A minibinder for a DUF6922 domain protein, mutant by mutant

The target is a DUF6922 domain-containing protein from Bacillota, and the stretch used here may be only one domain of it. "DUF" marks a domain of unknown function, so the surface itself has to tell us what a binder needs.

Target sequence: MLHDKYIPEIFKPFFWDVDIKTIDLEFNRIYVIERLLNHGDHRTLRWLFSIYSLGDIREAVCVGRNFSLKTARYWQHFFHLSEGGCGVLELGDL

The binder is a minibinder, a small helical protein of 89 residues. This is the design that serves as the first template.

Starting binder sequence: VSNRELVEIFMEILDEPEFAKREEVREEKFFFRYLFKIHLKNIKSIKSKELREELILYFLEMIFGDEEVAEKFFKKLKKKAKEREKANQ

The two are predicted to dock like this:
Amino acid sequence: MLHDKYIPEIFKPFFWDVDIKTIDLEFNRIYVIERLLNHGDHRTLRWLFSIYSLGDIREAVCVGRNFSLKTARYWQHFFHLSEGGCGVLELGDL
Amino acid sequence: VSNRELVEIFMEILDEPEFAKREEVREEKFFFRYLFKIHLKNIKSIKSKELREELILYFLEMIFGDEEVAEKFFKKLKKKAKEREKANQ
Repeated sequence: MLHDKYIPEIFKPFFWDVDIKTIDLEFNRIYVIERLLNHGDHRTLRWLFSIYSLGDIREAVCVGRNFSLKTARYWQHFFHLSEGGCGVLELGDL
Repeated sequence: VSNRELVEIFMEILDEPEFAKREEVREEKFFFRYLFKIHLKNIKSIKSKELREELILYFLEMIFGDEEVAEKFFKKLKKKAKEREKANQ
């Protein structure tokens, strides 16, 4: 359950453009996952996988528009998205 | 070399003093094994050896946060895999 949780303070630097207290982990899950997959490290990765399901993370990779080319390439293959799972997740909008 | 063997080699390298002393390895060694297993399974169908290697290197860059460390690890991984293949002949 994600209610009553906030972005851990140690991850504040990854959210340089917002007040992390305003981020709702459930409502803003695509944004959070996208940001931390793009810019995070081993600690953010462990945290993402501890609070989000594989399905939630896969969805963020499918619908996210702000992935770097390297990040999109990796997670697309991690989730088998290039096999027709998310044809719209082409790298053209990145 | 099978994916099982690659995972074994991956863990052997993580246990070497140079890598075992790193904070991310001490904290997340078994989480990294879990991710590496999924990664290897899902890239196995890719025909291009160059692309498979690039994706493995990118994985290593992500878990170490350091391109030089990742390249050093990757070189060891390839060397040990080649040695394992010769031993299997």

The site on the target is mostly helical. Its greasy and aromatic part includes Leu45, Phe49, Leu54, Tyr74, Trp75 and Phe78. Around these lie basic or polar residues: His42, Arg43, Arg46, Lys70, Arg73 and His77. A loop adds His80 and Glu83.

Two binder helices cover this site. On helix 3, Phe31, Leu35 and Ile38 pack on the greasy part, while Glu23, Glu27 and Glu28 pair with the target's arginines. On helix 4, Leu55, Tyr58, Phe59 and Met62 pack on target residues, while Glu54 and Glu61 form salt bridges with Arg73 and Lys70.

Nothing here is measured: the structures are computed, and each change in binding is a structure prediction model's own rating of the mutant's interface. Each mutant is compared with the template, the best design so far, and replaces it only if it is predicted to bind better.

The first mutant combines E54W and F59D, both on helix 4. In the template, Glu54 forms a salt bridge with the target's Arg73, and Phe59 packs on its Tyr74. Together the mutations are predicted to be deleterious, so the template stays. The model does not place either new side chain reliably, so no new contacts can be read. The pair removes a charge partner for Arg73 and sets an acid where a greasy ring met Tyr74, which probably hurts, but the two effects cannot be separated.

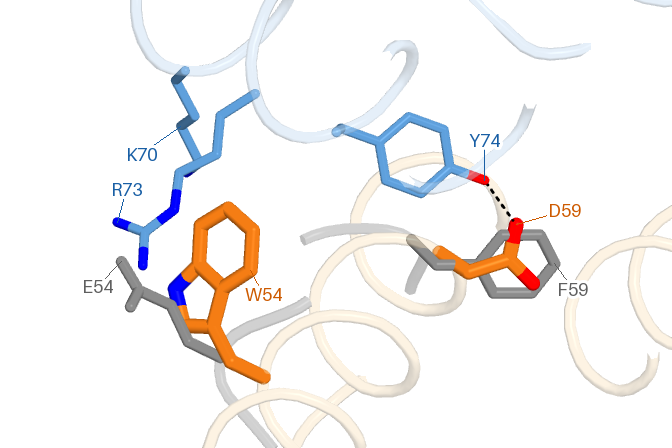
E54W and F59D near target residues Lys70, Arg73 and Tyr74, with old side chains in gray, new ones in orange and the target's in blue. These views use one predicted model apiece and draw its polar contacts as dashes; some don't hold up in repeat predictions, and the text doesn't count them.

The next mutant carries E28Y on helix 3. Glu28 packs on the target's Arg46 and forms a salt bridge with it. The mutation is predicted to be neutral, and the template is kept. Tyr28 packs on the target's His42, Arg43 and Arg46, but elsewhere the binder's Glu23 loses its salt bridge with Arg43 and Glu27 its hydrogen bond to His42. The wider packing may roughly offset the lost polar contacts.

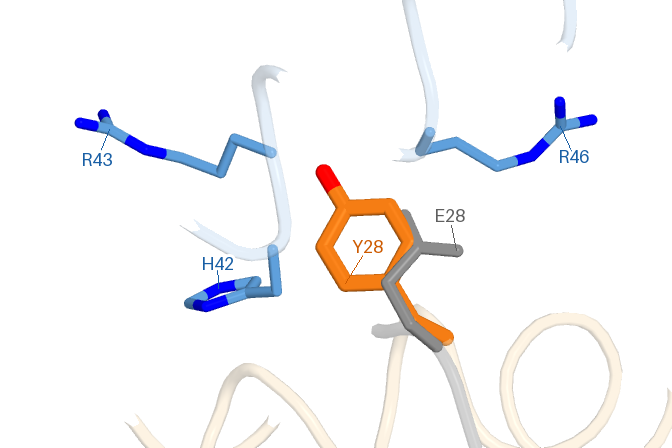
E28Y beside target residues His42, Arg43 and Arg46.

H39F changes a helix 3 residue that packs on the target's Tyr74 and Phe78. This mutation is predicted to be beneficial, and the mutant becomes the template. Phe39 packs on the same two residues. A likely reason is that a nonpolar side chain suits these aromatic neighbors better than the more polar histidine.

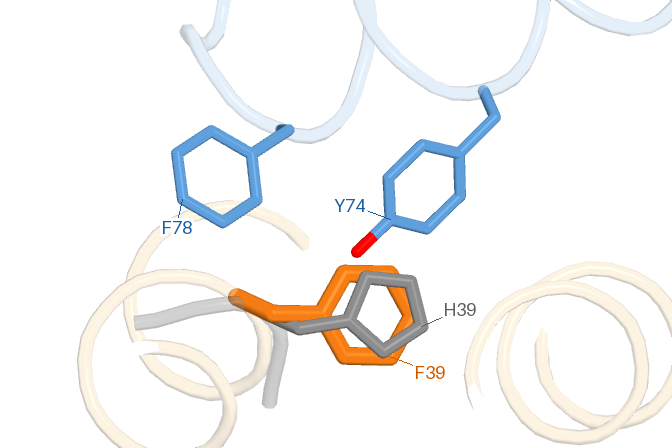
H39F beside target residues Tyr74 and Phe78.

I38V shortens the neighboring side chain on helix 3. Ile38 packs on the target's Phe78. The mutation is predicted to be deleterious, so the template keeps Ile38. Val38 still packs on Phe78, and the loss probably reflects its smaller greasy surface.

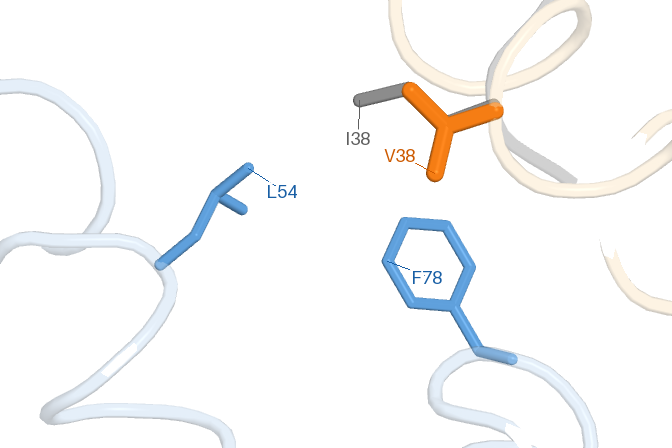
I38V near target residues Leu54 and Phe78.

N42M alters a polar residue near the end of helix 3. The side chain of Asn42 hydrogen-bonds to the backbone of the target's Phe78, and the residue also packs on Phe78 and His80. The mutation is predicted to be strongly deleterious, and the template is unchanged. Met42 has no dependable position in the model. Its side chain cannot replace the amide's hydrogen bond, which is the likeliest cost.

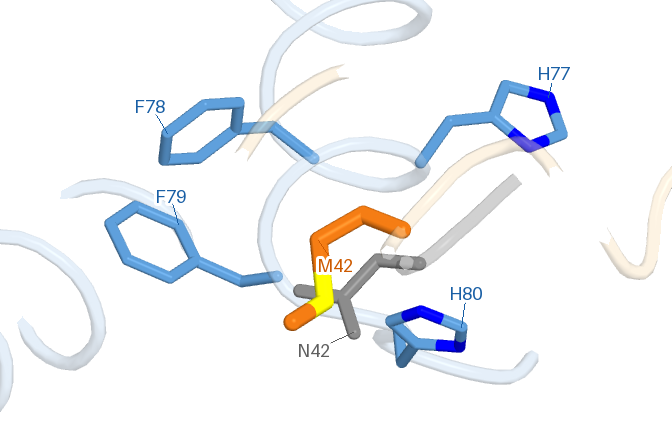
N42M near target residues His77, Phe78, Phe79 and His80.

Another mutant joins L51F to F59T on helix 4. Leu51 only grazes the target's Arg73 and His77, while Phe59 packs on Tyr74. The combination is predicted to be deleterious and is not carried forward. Phe51 now packs on Arg73 and His77, and Thr59 both packs on Tyr74 and hydrogen-bonds to it, but the binder's Met62 loses its packing on the target's Leu45. Threonine offers less greasy surface than phenylalanine, which may contribute, though the pair hides each mutation's share.

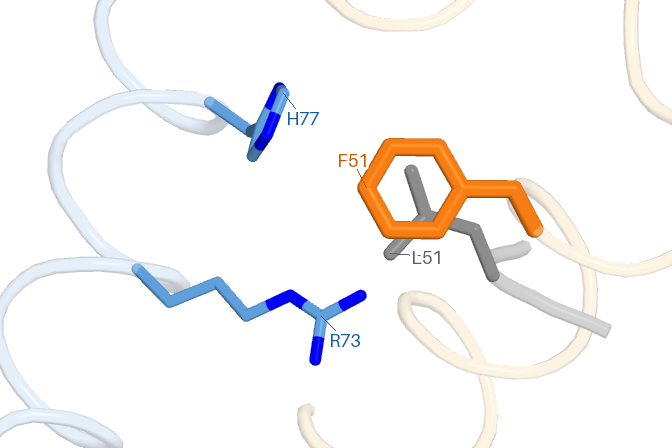
L51F beside target residues Arg73 and His77.

E54L and Y58F are tried together on helix 4. Glu54 forms its salt bridge with the target's Arg73, and Tyr58 packs on Lys70 and Tyr74. As a pair they are predicted to be strongly deleterious, leaving the template as it was. Neither new side chain is positioned clearly enough to describe its contacts. Leucine cannot pair with arginine's charge, a plausible part of the loss, but Y58F may matter too.

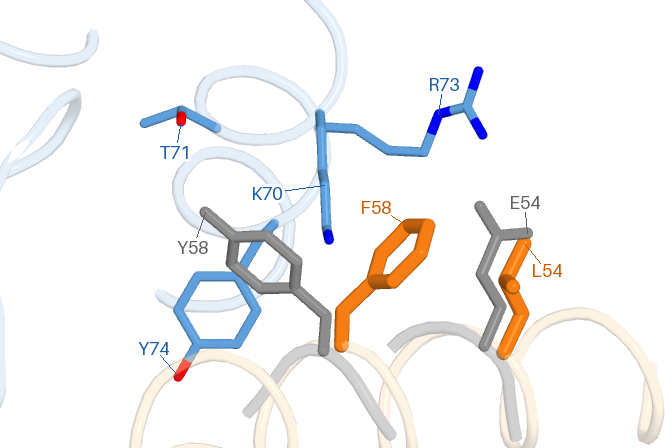
E54L and Y58F near target residues Lys70, Thr71, Arg73 and Tyr74.

N42L returns to the asparagine that hydrogen-bonds to the backbone of Phe78 and packs on Phe78 and His80. It is predicted to be strongly deleterious, and Asn42 remains in the template. The model gives Leu42 no reliable placement. Like methionine, leucine has no side-chain group to make that hydrogen bond, so the same inference covers both mutants.

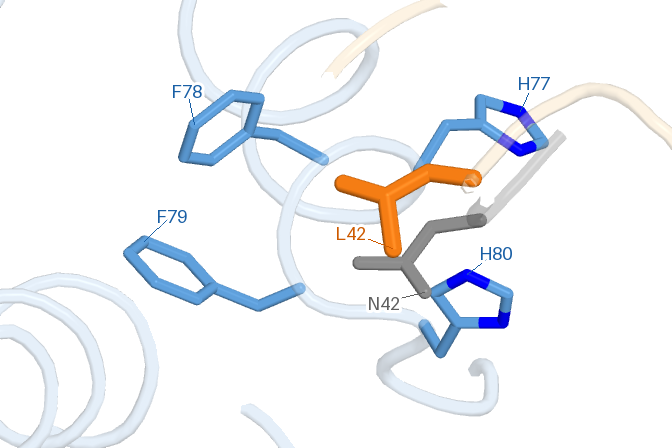
N42L near target residues His77, Phe78, Phe79 and His80.

Y58W enlarges an aromatic residue that packs on the target's Lys70 and Tyr74. Here too the mutation is predicted to be deleterious, and the template holds. Trp58 keeps both contacts and adds Thr71, so the contacts alone do not explain the loss. Both Trp58 and the earlier Phe58 lack tyrosine's hydroxyl, which may matter, although no hydrogen bond from it to the target is seen.

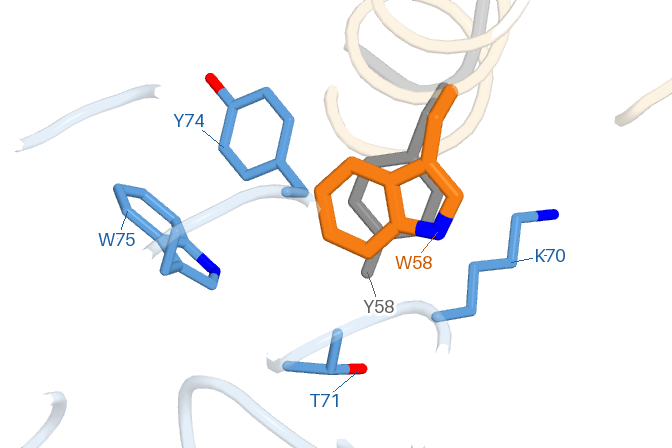
Y58W beside target residues Lys70, Thr71, Tyr74 and Trp75.

The next mutant pairs E28Y with K49E, now in a template that carries Phe39. Glu28 packs on the target's Arg46 and forms a salt bridge with it; Lys49, on helix 4, has no steady contact with the target. The pair is predicted to be beneficial, and the template takes up both mutations. Tyr28 packs on His42 and Arg46, Glu49 still makes no steady contact, and the binder's Ile43 gains packing on the target's His77. E28Y alone was neutral in the earlier template, and K49E has not been tried alone, so the credit cannot be divided.

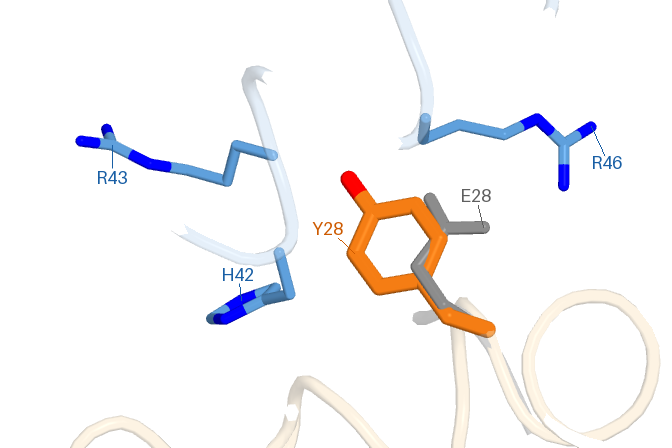
E28Y beside target residues His42, Arg43 and Arg46.

F30N replaces a helix 3 residue that has no steady contact with the target. It is predicted to be neutral, so the template does not change. Asn30 makes no steady contact either, which fits a position outside the interface.

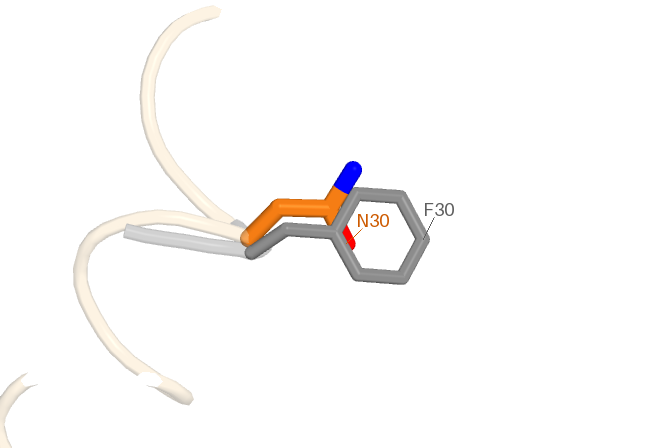
F30N, with no target residue close enough to be drawn.

L35Q and L55N change one leucine on each helix. Leu35 packs on the target's Leu45, Phe49 and Phe78, and Leu55 on its Tyr74 and His77. Together they are predicted to be strongly deleterious, and the template keeps both leucines. The new side chains have no trustworthy placement. Putting polar amides where greasy side chains meet the target is a likely cause, but the shares of the two positions remain unknown.

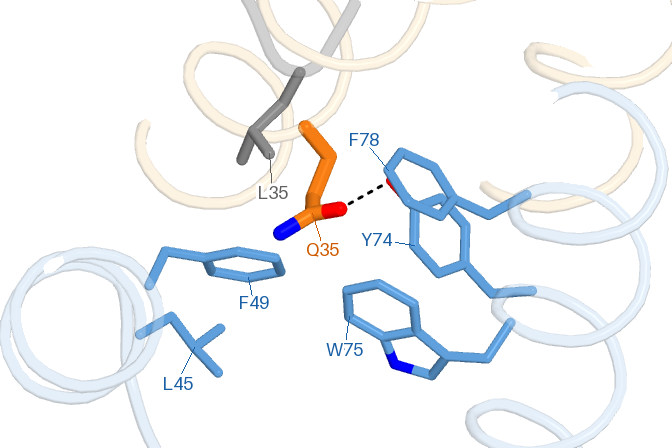
L35Q near target residues Leu45, Phe49, Tyr74, Trp75 and Phe78.

F32L removes an aromatic ring that packs on the target's His42. The mutation is predicted to be strongly deleterious and is dropped. Leu32 makes no steady contact with the target, and the binder's Ile43 loses its packing on His77. Leucine lacks the flat ring that phenylalanine offers to His42, which may be why.

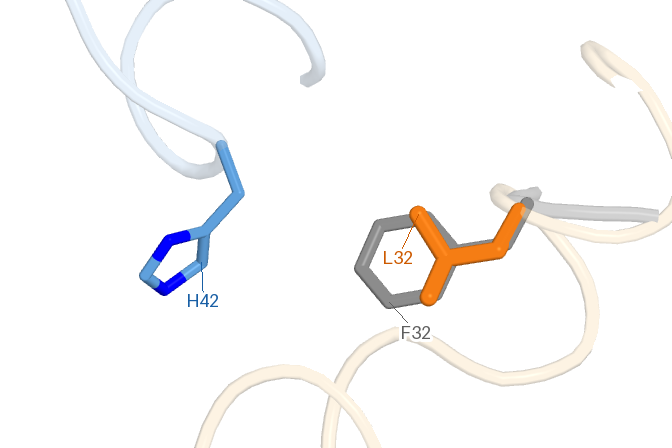
F32L beside target residue His42.

I46V trims a loop residue that packs on the target's His77. It is predicted to be neutral, and the template stays put. Val46 has only a marginal contact with His77, so this packing seems to carry little weight in the prediction.

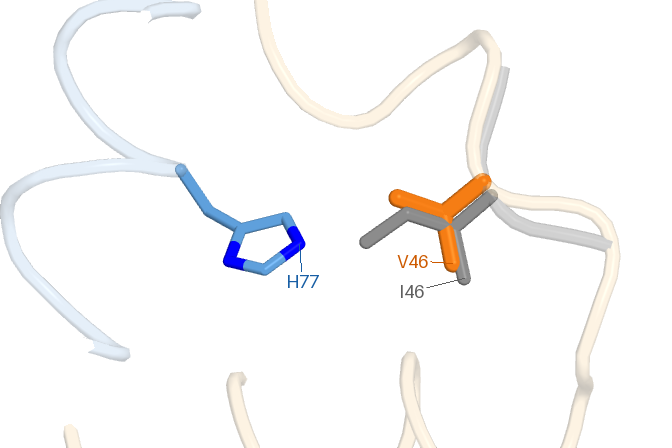
I46V beside target residue His77.

F31Q is combined with E54L. Phe31 packs on the target's Leu45, Arg46 and Phe49, and Glu54 has its salt bridge with Arg73. The pair is predicted to be strongly deleterious, so neither mutation is kept. Both new side chains are placed too uncertainly for their contacts to be read. Glutamine is a polar replacement for a ring that packs partly on greasy residues, a probable cost, though E54L may add its own.

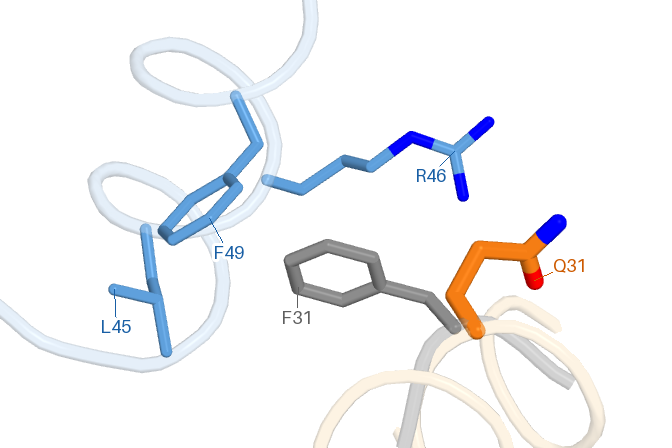
F31Q, laid onto the earlier design's pose, near target residues Leu45, Arg46 and Phe49.

F32V tests another aliphatic side chain where Phe32 packs on the target's His42. This mutation is predicted to be deleterious, and Phe32 stays in the template. Val32 has no steady contact with the target, and the binder's Leu35 loses its packing on Leu45. As with leucine, the missing aromatic ring is the simplest explanation.

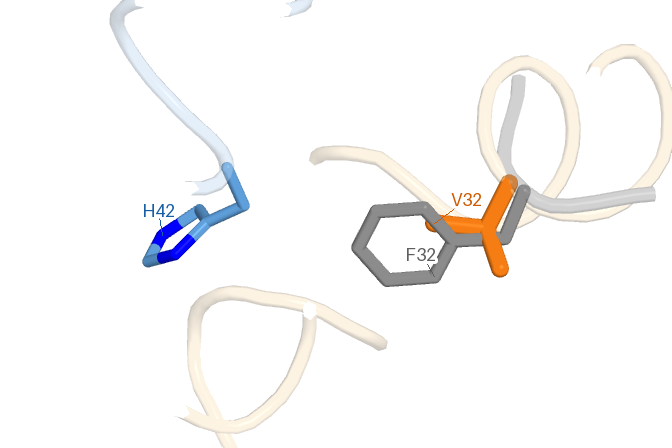
F32V beside target residue His42.

F39L revisits the helix 3 position that packs on the target's Tyr74 and Phe78. The mutation is predicted to be strongly beneficial, and this mutant becomes the template. Leu39 packs on the same two residues, while Ile43 loses its contact with His77. Leucine keeps the position nonpolar, but the contacts do not explain why it does so much better than phenylalanine.

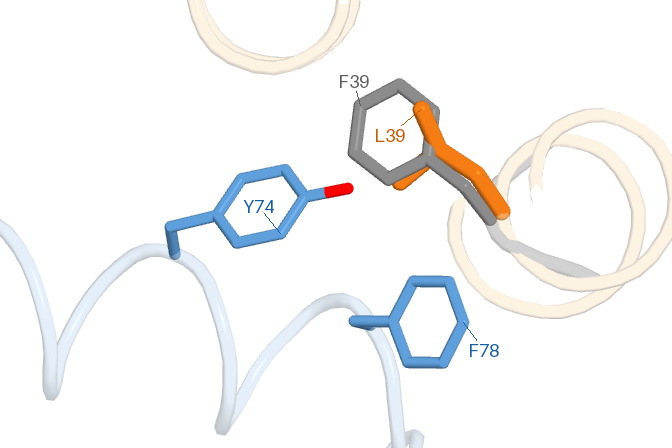
F39L beside target residues Tyr74 and Phe78.

F31W swaps one aromatic residue for a larger one where Phe31 packs on the target's Leu45, Arg46 and Phe49. It is predicted to be strongly deleterious, and the template retains Phe31. Trp31 keeps all three contacts, but its neighbors lose some: Tyr28 with Arg43, Phe32 with His42 and Leu35 with Leu45. The extra bulk probably disturbs the packing around it.

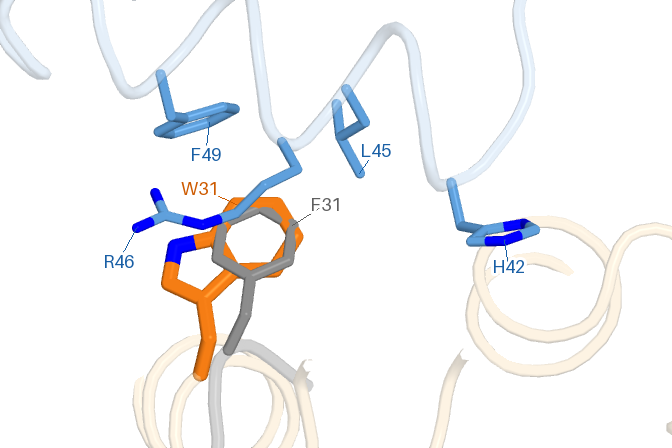
F31W near target residues His42, Leu45, Arg46 and Phe49.

N42K and L55F are made together. In the template, the side chain of Asn42 hydrogen-bonds to the backbone of the target's Phe78, its own backbone hydrogen-bonds to His80, and it packs on His80. Leu55 packs on Tyr74 and His77. The pair is predicted to be strongly deleterious, and the template stands. Neither new side chain has a settled position. Lysine is longer than asparagine and charged, so it may not fit the same role, but L55F could share the blame.

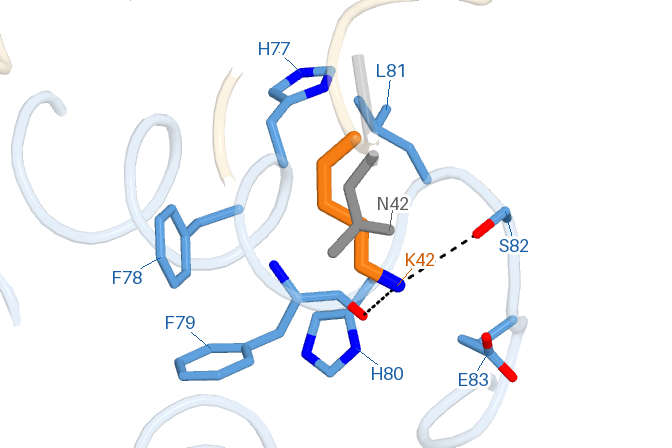
N42K near target residues His77, Phe78, Phe79, His80, Leu81, Ser82 and Glu83.

The best design overall is therefore the F39L mutant. It differs from the starting binder by E28Y, H39L and K49E, and its predicted binding is far better.

Final binder sequence: VSNRELVEIFMEILDEPEFAKREEVREYKFFFRYLFKILLKNIKSIKSEELREELILYFLEMIFGDEEVAEKFFKKLKKKAKEREKANQ

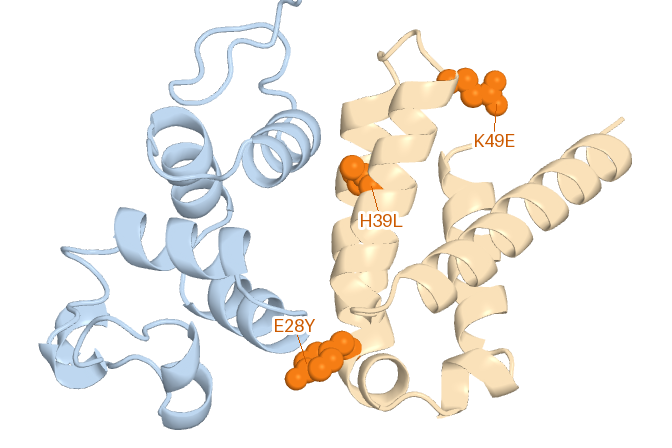
The whole final complex, with the target in pale blue, the binder in pale orange and the side chains that differ from the start as orange spheres.

What does this target want from a binder? The predictions favor a greasy helix 3 with one well-placed polar residue. At position 39, facing the target's Tyr74 and Phe78, nonpolar side chains do better than histidine, and leucine does best of the three. Position 38 favors isoleucine over the shorter valine. Position 31 favors phenylalanine: tryptophan is too much, and glutamine fails in a pair. Position 32 favors an aromatic ring against His42, since leucine and valine both lose that contact.

Position 42 favors asparagine, whose side chain hydrogen-bonds to the backbone of Phe78. Methionine and leucine each fail there alone, and lysine fails alongside L55F.

Other lessons are less certain. Leucine at 35 and 55 and phenylalanine at 59 look worth keeping, but their replacements were tried only in pairs. Tyrosine at 58 is better supported, because tryptophan does worse by itself. Tyrosine at 28 is at least tolerated, and its benefit cannot be separated from that of K49E. Positions 30 and 46 appear forgiving of the changes tried.

Charge deserves caution. Every mutant that replaces Glu54 does worse, but always with a second mutation, and the final design's confident contacts no longer include the starting salt bridges. The predictions therefore favor putting well-fitted greasy packing and the Asn42 hydrogen bond first, while avoiding polar swaps in the greasy core, oversized rings at 31 and 58, and greasy side chains at 42.